Engineer: A tyrosine sits in a loop between helices at the site on our target, mitochondrial Cx9C motif-containing protein 4 from leotiomyceta. The binder is an antibody Fv.

The target sequence, possibly a single domain: MEENACHPQACAIQDCLSKSNYNEDKCKRQIDALYECCNTFYQQHGDNASSVSCPKAGLLRLKMKQRGLEK

The starting design: VH: QVQLVQSGAEVKKPGASVKVSCKASGYTFTYFLMHWVRQAPGQGLEWMGYINVRTGSAKYNEKFKGKATMTSDTSASTAYMELSSLRSDDTAVYYCARGKLYVGRELDYWGQGTTVTVSS VL: DIVMTQSPSTLSASVGDRVTITCKASQSILVDLAWYQQKPGKAPKLLISDANSLESGVPSRFSGSGSGTEFTLTISSLQPDDFATYFCQQAHSYPLTFGQGTKLEIK

This is the structural model for those sequences.
């Protein structure tokens, strides 16, 4: 089985898209929640851990910075 | 070991329908989106859409709305795509491909392809 | 729709050469670009995701770079197994779109 950390957050994005007629602008909160979940995952397990729902740690940090989530 | 095994080649006349299957193994089927991509003879790759196999909800490329219908059977770990009202320009190889959950936009594992030939 | 344009359409090269394939997007896709290799009669194989992240099992002679609208795939020392068609694909927004392909042929 592949590592499934943050799977609920990934599912929430897809659920939001189907309910919003695939309007990504309405799903910003769910996207941010996934990135925050993935950040916590890497803090707990180290940057060499993996999940199919998460970008690699370096890319995650870049995307969070671009979205104003990393301080 | 992730595998996507598609149904065999089909030869159809114009106006007929075809249903292509894609059986997945080696991973949790409901954790990943399933995409469909076509490649007409001598041409590039064209994204047709994806299905969320967990919920049955599908997003179609507008070009293929009304032409393609994507479904899934979670108990069989199988995704399906049906093409209706076939025309000669529907002749192509049709691939299923697994996307990642959220980013589900890179296609990391592909089926072997199903050739559909539509001849008058 | 975001249009992906590859250049060149065909590239002739010899074993050992360094080759570069370019992909341009009609609008910024940040780093949301994938590269695929396809051999005749086979499905595409994902080589690179997120513009520069090498997929597991892909030889280190492959590399990707770029952001925004311009991206490159580089093969540092061409091997016989590398003669194939290469596609870029934007993963930024739906509909997903592919470049038209670059056929890499033996010179």
């Amino acid at each position: 089985m592949e590592e499934n950390a943050c799977h609920p957050q990934a599912c929430a994005i897809q659920d939001c898209l189907s309910k919003s007629n695939y309007n990504e602008d309405k799903c910003k909160r769910q996207i941010d929640a996934l990135y925050e979940c993935c950040n916590t995952f890497y803090q707990q397990h180290g940057d060499n851990a993996s999940s199919v729902s998460c970008p690699k740690a370096g890319l995650l940090r870049l995307k969070m910075k671009q979205r104003g989530l990393e301080k | 070991q992730v595998q996507l095994v598609q149904s065999g080649a089909e030869v159809k006349k114009p106006g007929a329908s075809v249903k292509v299957s894609c059986k997945a193994s080696g991973y949790t089927f409901t954790y990943f989106l399933m995409h469909w991509v076509r490649q007409a003879p001598g041409q590039g790759l064209e994204w047709m859409g994806y299905i969320n196999v967990r919920t049955g909800s599908a997003k179609y490329n507008e070009k293929f709305k009304g032409k393609a219908t994507m479904t899934s059977d979670t108990s069989a770990s199988t995704a399906y795509m049906e093409l209706s009202s076939l025309r000669s320009d529907d002749t192509a190889v049709y691939y299923c491909a697994r996307g990642k959950l959220y980013v589900g936009r890179e296609l990391d594992y592909w089926g072997q392809g199903t050739t559909v030939t539509v001849s008058s | 729709d975001i249009v992906m344009t590859q250049s060149p359409s065909t590239l002739s090269a010899s074993v050992g050469d360094r080759v570069t394939i370019t992909c341009k997007a009609s609008q910024s896709i940040l780093v949301d670009l994938a590269w695929y290799q396809q051999k005749p009669g086979k499905a595409p194989k994902l080589l690179i995701s997120d513009a520069n992240s090498l997929e597991s099992g892909v030889p280190s002679r492959f590399s990707g770079s770029g952001s925004g609208t311009e991206f490159t795939l580089t093969i540092s020392s061409l091997q016989p197994d590398d003669f194939a068609t290469y596609f870029c694909q934007q993963a930024h927004s739906y509909p997903l779109t592919f470049g038209q392909g670059t056929k890499l042929e033996i010179k």

Analyst: All structures and outcomes here are computed predictions, and none has been confirmed by experiment. HC and LC mark the binder's heavy and light chains, and unmarked residues are the target's. Numbering runs sequentially along each chain.

Engineer: LC Asp50 rests against Leu59. What is the binding consequence of LC Asp50Arg?

Analyst: Greatly reduced binding is predicted, so the starting design stays the reference. No reliable pose emerges. A long, positive side chain may be unwelcome near Lys56 and Lys63.

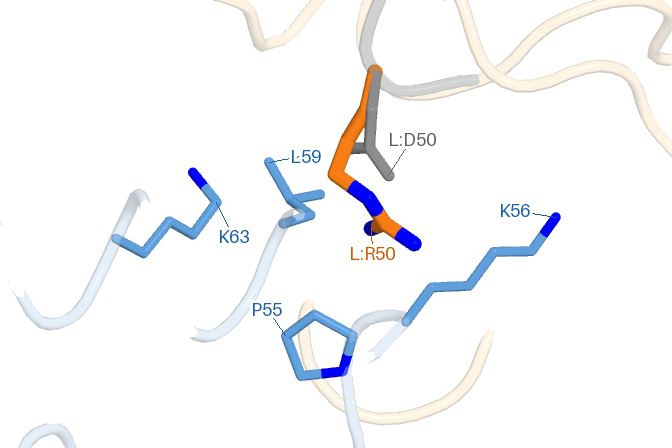
LC Asp50Arg overlaid on the earlier pose, with the old side chain gray, the new one orange, and target Pro55, Lys56, Leu59 and Lys63 blue. Dashes in these pictures mark polar contacts in a single prediction; the text follows the consensus of the predictions, so the two can differ.

Engineer: HC Leu101 grazes Val52 and Ser53. Should HC Leu101Val enhance or reduce affinity?

Analyst: It is expected to enhance it greatly, and becomes the reference. The pose shifts, and valine nestles against Ala10 and Gln14, with a backbone hydrogen bond to Gln14. HC Tyr102 leaves Ala10 and hydrogen-bonds to Glu24, while HC Lys100 bonds to the Cys54 backbone. The shorter branched side chain probably lets this loop seat better.

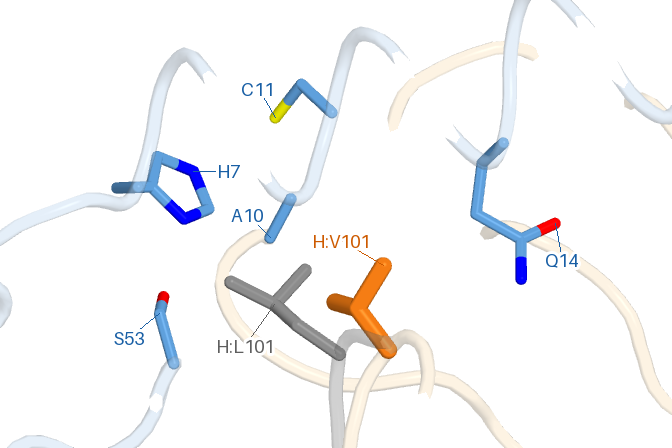
HC Leu101Val beside target His7, Ala10, Cys11, Gln14 and Ser53.

Engineer: With that valine against Ala10 and Gln14, how does HC Val101Gly alter recognition?

Analyst: Predicted recognition worsens sharply, and the complex becomes uncertain. Glycine probably gives up the packing and loosens the loop.

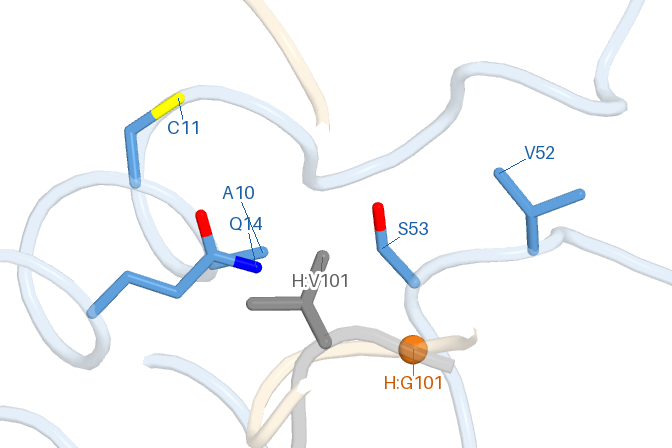
HC Val101Gly near target Ala10, Cys11 and Gln14.

Engineer: LC Val31 leans on Leu62. Is LC Val31Ser good or bad news for binding?

Analyst: Bad news: modelled binding suffers. Serine only brushes Leu62, and HC Tyr50 loses its packing with Tyr22. A small polar group likely covers the leucine less well.

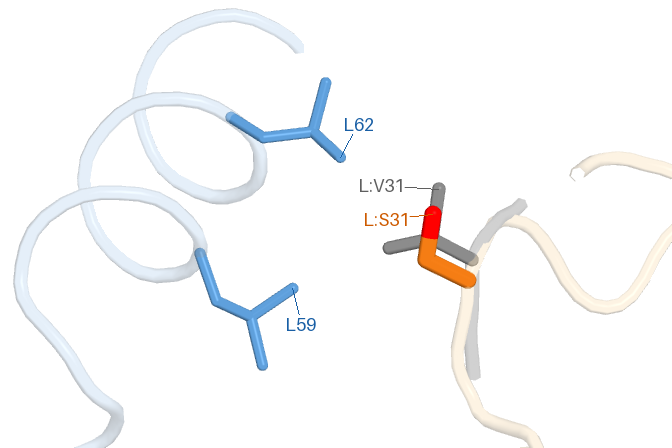
LC Val31Ser with target Leu59 and Leu62.

Engineer: HC Arg54 lies against Cys11 and forms a salt bridge with Asp15. Does HC Arg54Ala weaken or strengthen the association?

Analyst: It weakens it greatly in the prediction, leaving no dependable pose. Alanine presumably lacks both the reach and the charge this spot needs.

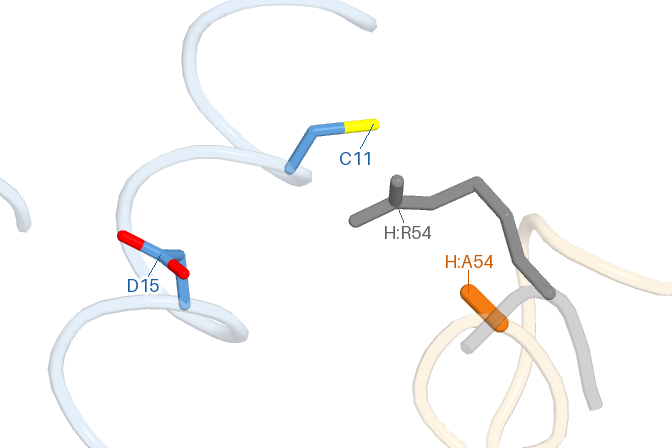
HC Arg54Ala with target Cys11 and Asp15.

Engineer: Back to HC Val101, which contacts Ala10 and Gln14. Summarise the consequence of HC Val101Gln.

Analyst: Much reduced computed binding, with no convincing placement. Since leucine, glycine and glutamine all trail valine, the position seems to want a compact, nonpolar side chain.

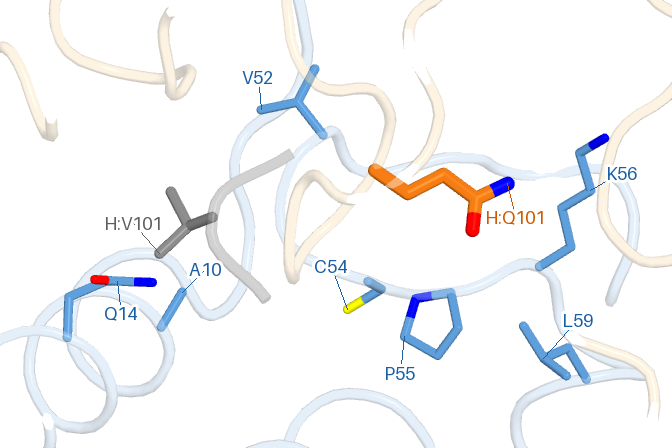
HC Val101Gln overlaid on the earlier pose, near target Ala10, Gln14, Val52 and Cys54.

Engineer: LC Asp32 makes a salt bridge with Lys63. Is LC Asp32Tyr expected to raise or lower affinity?

Analyst: It is expected to lower it steeply. The binding geometry is unresolved, but a bulky neutral ring is probably a poor replacement for a charge partner.

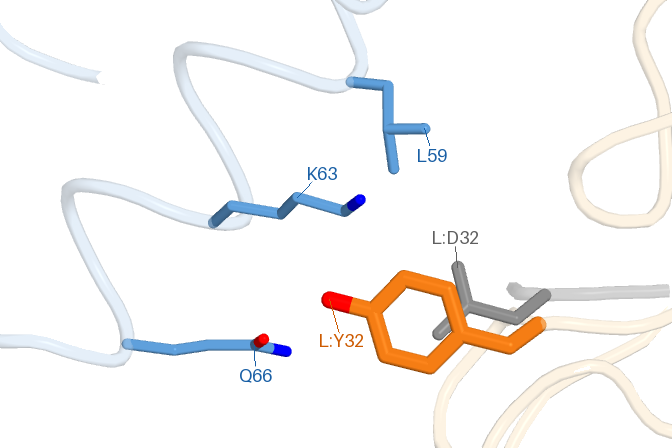
LC Asp32Tyr beside target Leu59, Lys63 and Gln66.

Engineer: Take HC Arg54 again, with its Cys11 and Asp15 contacts. What does HC Arg54Met do to recognition?

Analyst: Modelled recognition worsens greatly, without a trustworthy pose. Methionine keeps much of the length yet falls short as alanine does, which suggests the charged tip matters.

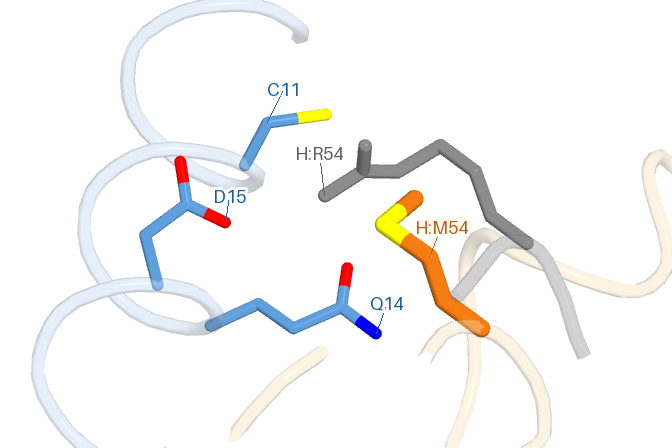
HC Arg54Met near target Cys11, Gln14 and Asp15.

Engineer: HC Lys59 lies against the loop tyrosine, Tyr22. Is HC Lys59Asp good or bad news?

Analyst: Bad news: predicted binding suffers heavily, and no clear arrangement appears. Aspartate lacks lysine's long hydrocarbon stretch for covering a ring, and the reversed charge may also contribute.

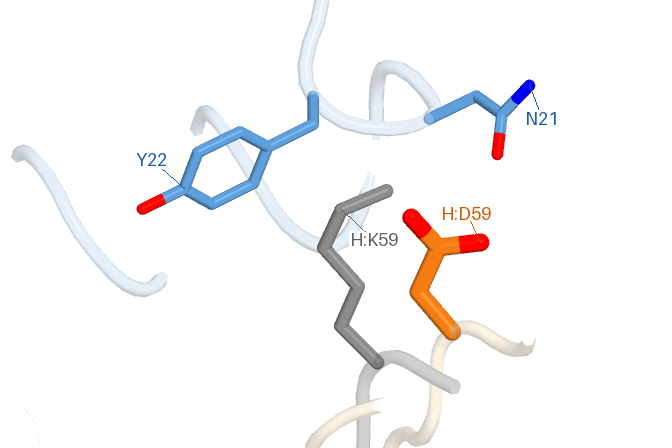
HC Lys59Asp with target Asn21 and Tyr22.

Engineer: HC Tyr102 sits among Ile13, Glu24, Ile31 and Leu34, hydrogen-bonding to Glu24. Does HC Tyr102His strengthen or weaken the association?

Analyst: It is predicted to weaken it severely. The new contacts are uncertain, but the smaller, more polar ring probably fills this hydrophobic patch poorly and may not reach Glu24.

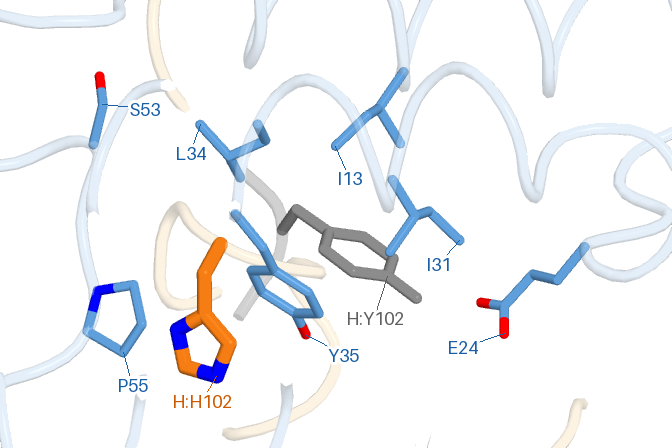
HC Tyr102His among target Ile13, Glu24, Ile31 and Leu34.

Engineer: HC Tyr50 hydrogen-bonds to Gln14 and presses against it and Tyr22. What follows for binding from HC Tyr50Gly?

Analyst: A large computed reduction. Glycine holds no steady contact, and the pose shifts. HC Asn52 gains hydrogen bonds to Ser18 and Tyr22, and HC Thr55 to Ser18. However, packing is lost between HC Tyr31 and Asn4, HC Phe32 and Val52, and HC Arg54 and Cys11. The new bonds apparently cannot make up for the missing ring.

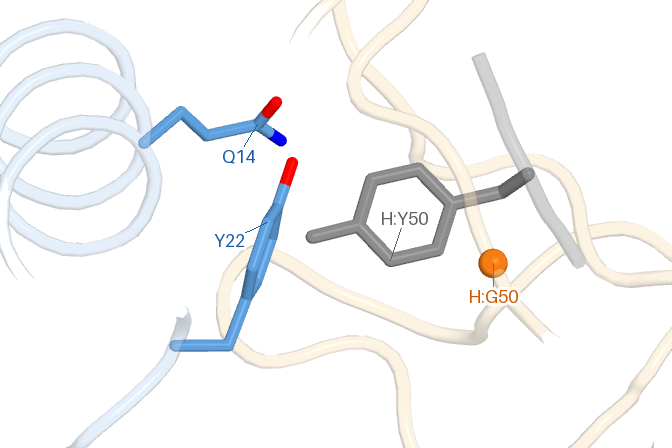
HC Tyr50Gly with target Gln14 and Tyr22.

Engineer: Returning to LC Asp32 and its bridge to Lys63, should LC Asp32Glu enhance or reduce affinity?

Analyst: It is expected to enhance it, and joins HC Leu101Val in the reference. Glutamate keeps the bridge and also reaches Leu59. HC Val103 now meets Leu59, LC Leu30 meets Lys63, and HC Glu106 replaces LC Glu55 as the salt-bridge partner of Lys56. Extra length with the same charge seems to allow a closer fit.

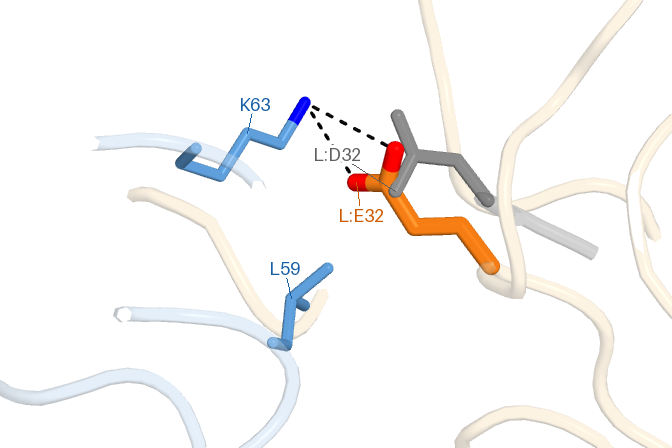
LC Asp32Glu with target Leu59 and Lys63.

Engineer: HC Tyr27 makes glancing contact with Glu2. How does HC Tyr27Gln alter recognition?

Analyst: Predicted recognition worsens. Glutamine just skims Val52, HC Thr28 loses its hydrogen bonds to Glu2, and HC Phe32 comes off Val52. In exchange, HC Arg54 bonds to the Cys11 backbone, HC Tyr102 meets Tyr35, and LC Glu55 regains Lys56. The original ring may work indirectly, by bracing its own loop.

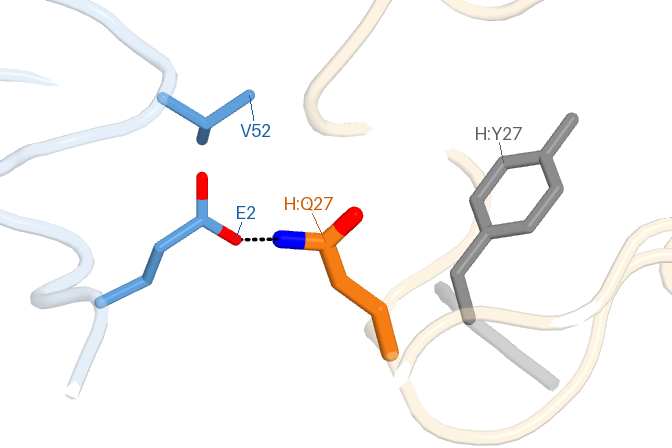
HC Tyr27Gln near target Glu2 and Val52.

Engineer: HC Ser57 hydrogen-bonds to Tyr22. Is the HC Ser57Ala trial good or bad news?

Analyst: Neutral news: computed binding is about the same, and the reference stays. Alanine only lightly touches Ser18 and Tyr22. The lost bond may be worth little because water competes for it.

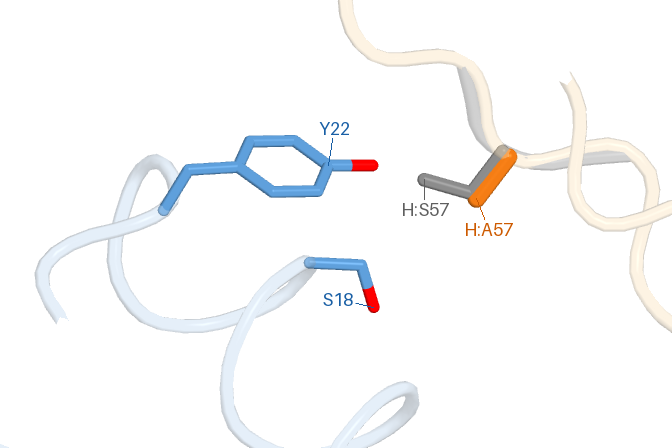
HC Ser57Ala beside target Ser18 and Tyr22.

Engineer: LC Leu30 rests on Lys63 and Gln66. Does LC Leu30Ile weaken or strengthen the association?

Analyst: Neither appreciably, in the prediction, so this substitution is not kept. Isoleucine makes only faint contact with Leu62, Lys63 and Gln66, suggesting that close packing here adds little.

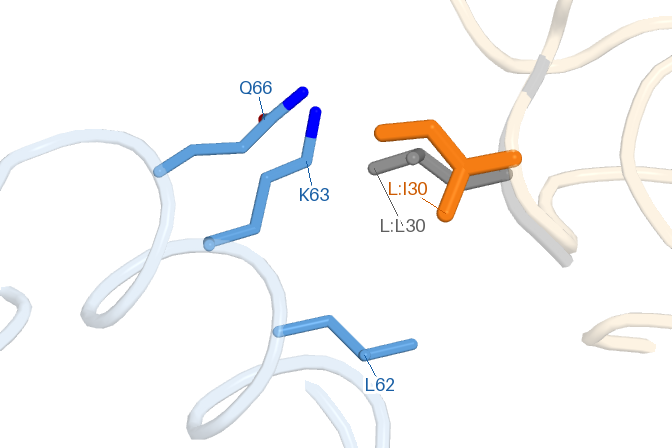
LC Leu30Ile near target Leu62, Lys63 and Gln66.

Engineer: Which design comes out best overall?

Analyst: HC Leu101Val/LC Asp32Glu, which is predicted to bind far better than the start, with a confidently modelled interface. Its sequence: VH: QVQLVQSGAEVKKPGASVKVSCKASGYTFTYFLMHWVRQAPGQGLEWMGYINVRTGSAKYNEKFKGKATMTSDTSASTAYMELSSLRSDDTAVYYCARGKVYVGRELDYWGQGTTVTVSS VL: DIVMTQSPSTLSASVGDRVTITCKASQSILVELAWYQQKPGKAPKLLISDANSLESGVPSRFSGSGSGTEFTLTISSLQPDDFATYFCQQAHSYPLTFGQGTKLEIK

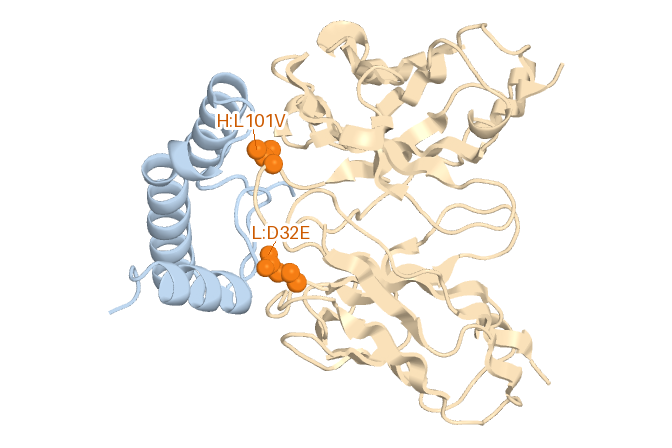
The whole final complex, target pale blue and binder pale orange, with HC Leu101Val/LC Asp32Glu as orange spheres.

Engineer: So what does this target want from a binder?

Analyst: The predictions favor compact, nonpolar HC Val101 against Ala10 and Gln14, and a large ring with a hydroxyl at both HC Tyr102, by the hydrophobic patch and Glu24, and HC Tyr50, by Gln14 and Tyr22. They favor matched charges, with HC Arg54 facing Asp15 and an acid, preferably LC Glu32, facing Lys63. They also favor keeping long HC Lys59 on Tyr22, nonpolar LC Val31 on Leu62, and aromatic HC Tyr27 despite its scant contact.

HC Ser57 and LC Leu30 each tolerate the conservative substitution tried. The predictions argue against removing those charge pairs, shrinking the interface tyrosines, replacing HC Val101 with glycine or a longer side chain, and putting arginine in place of LC Asp50, near the target's lysines.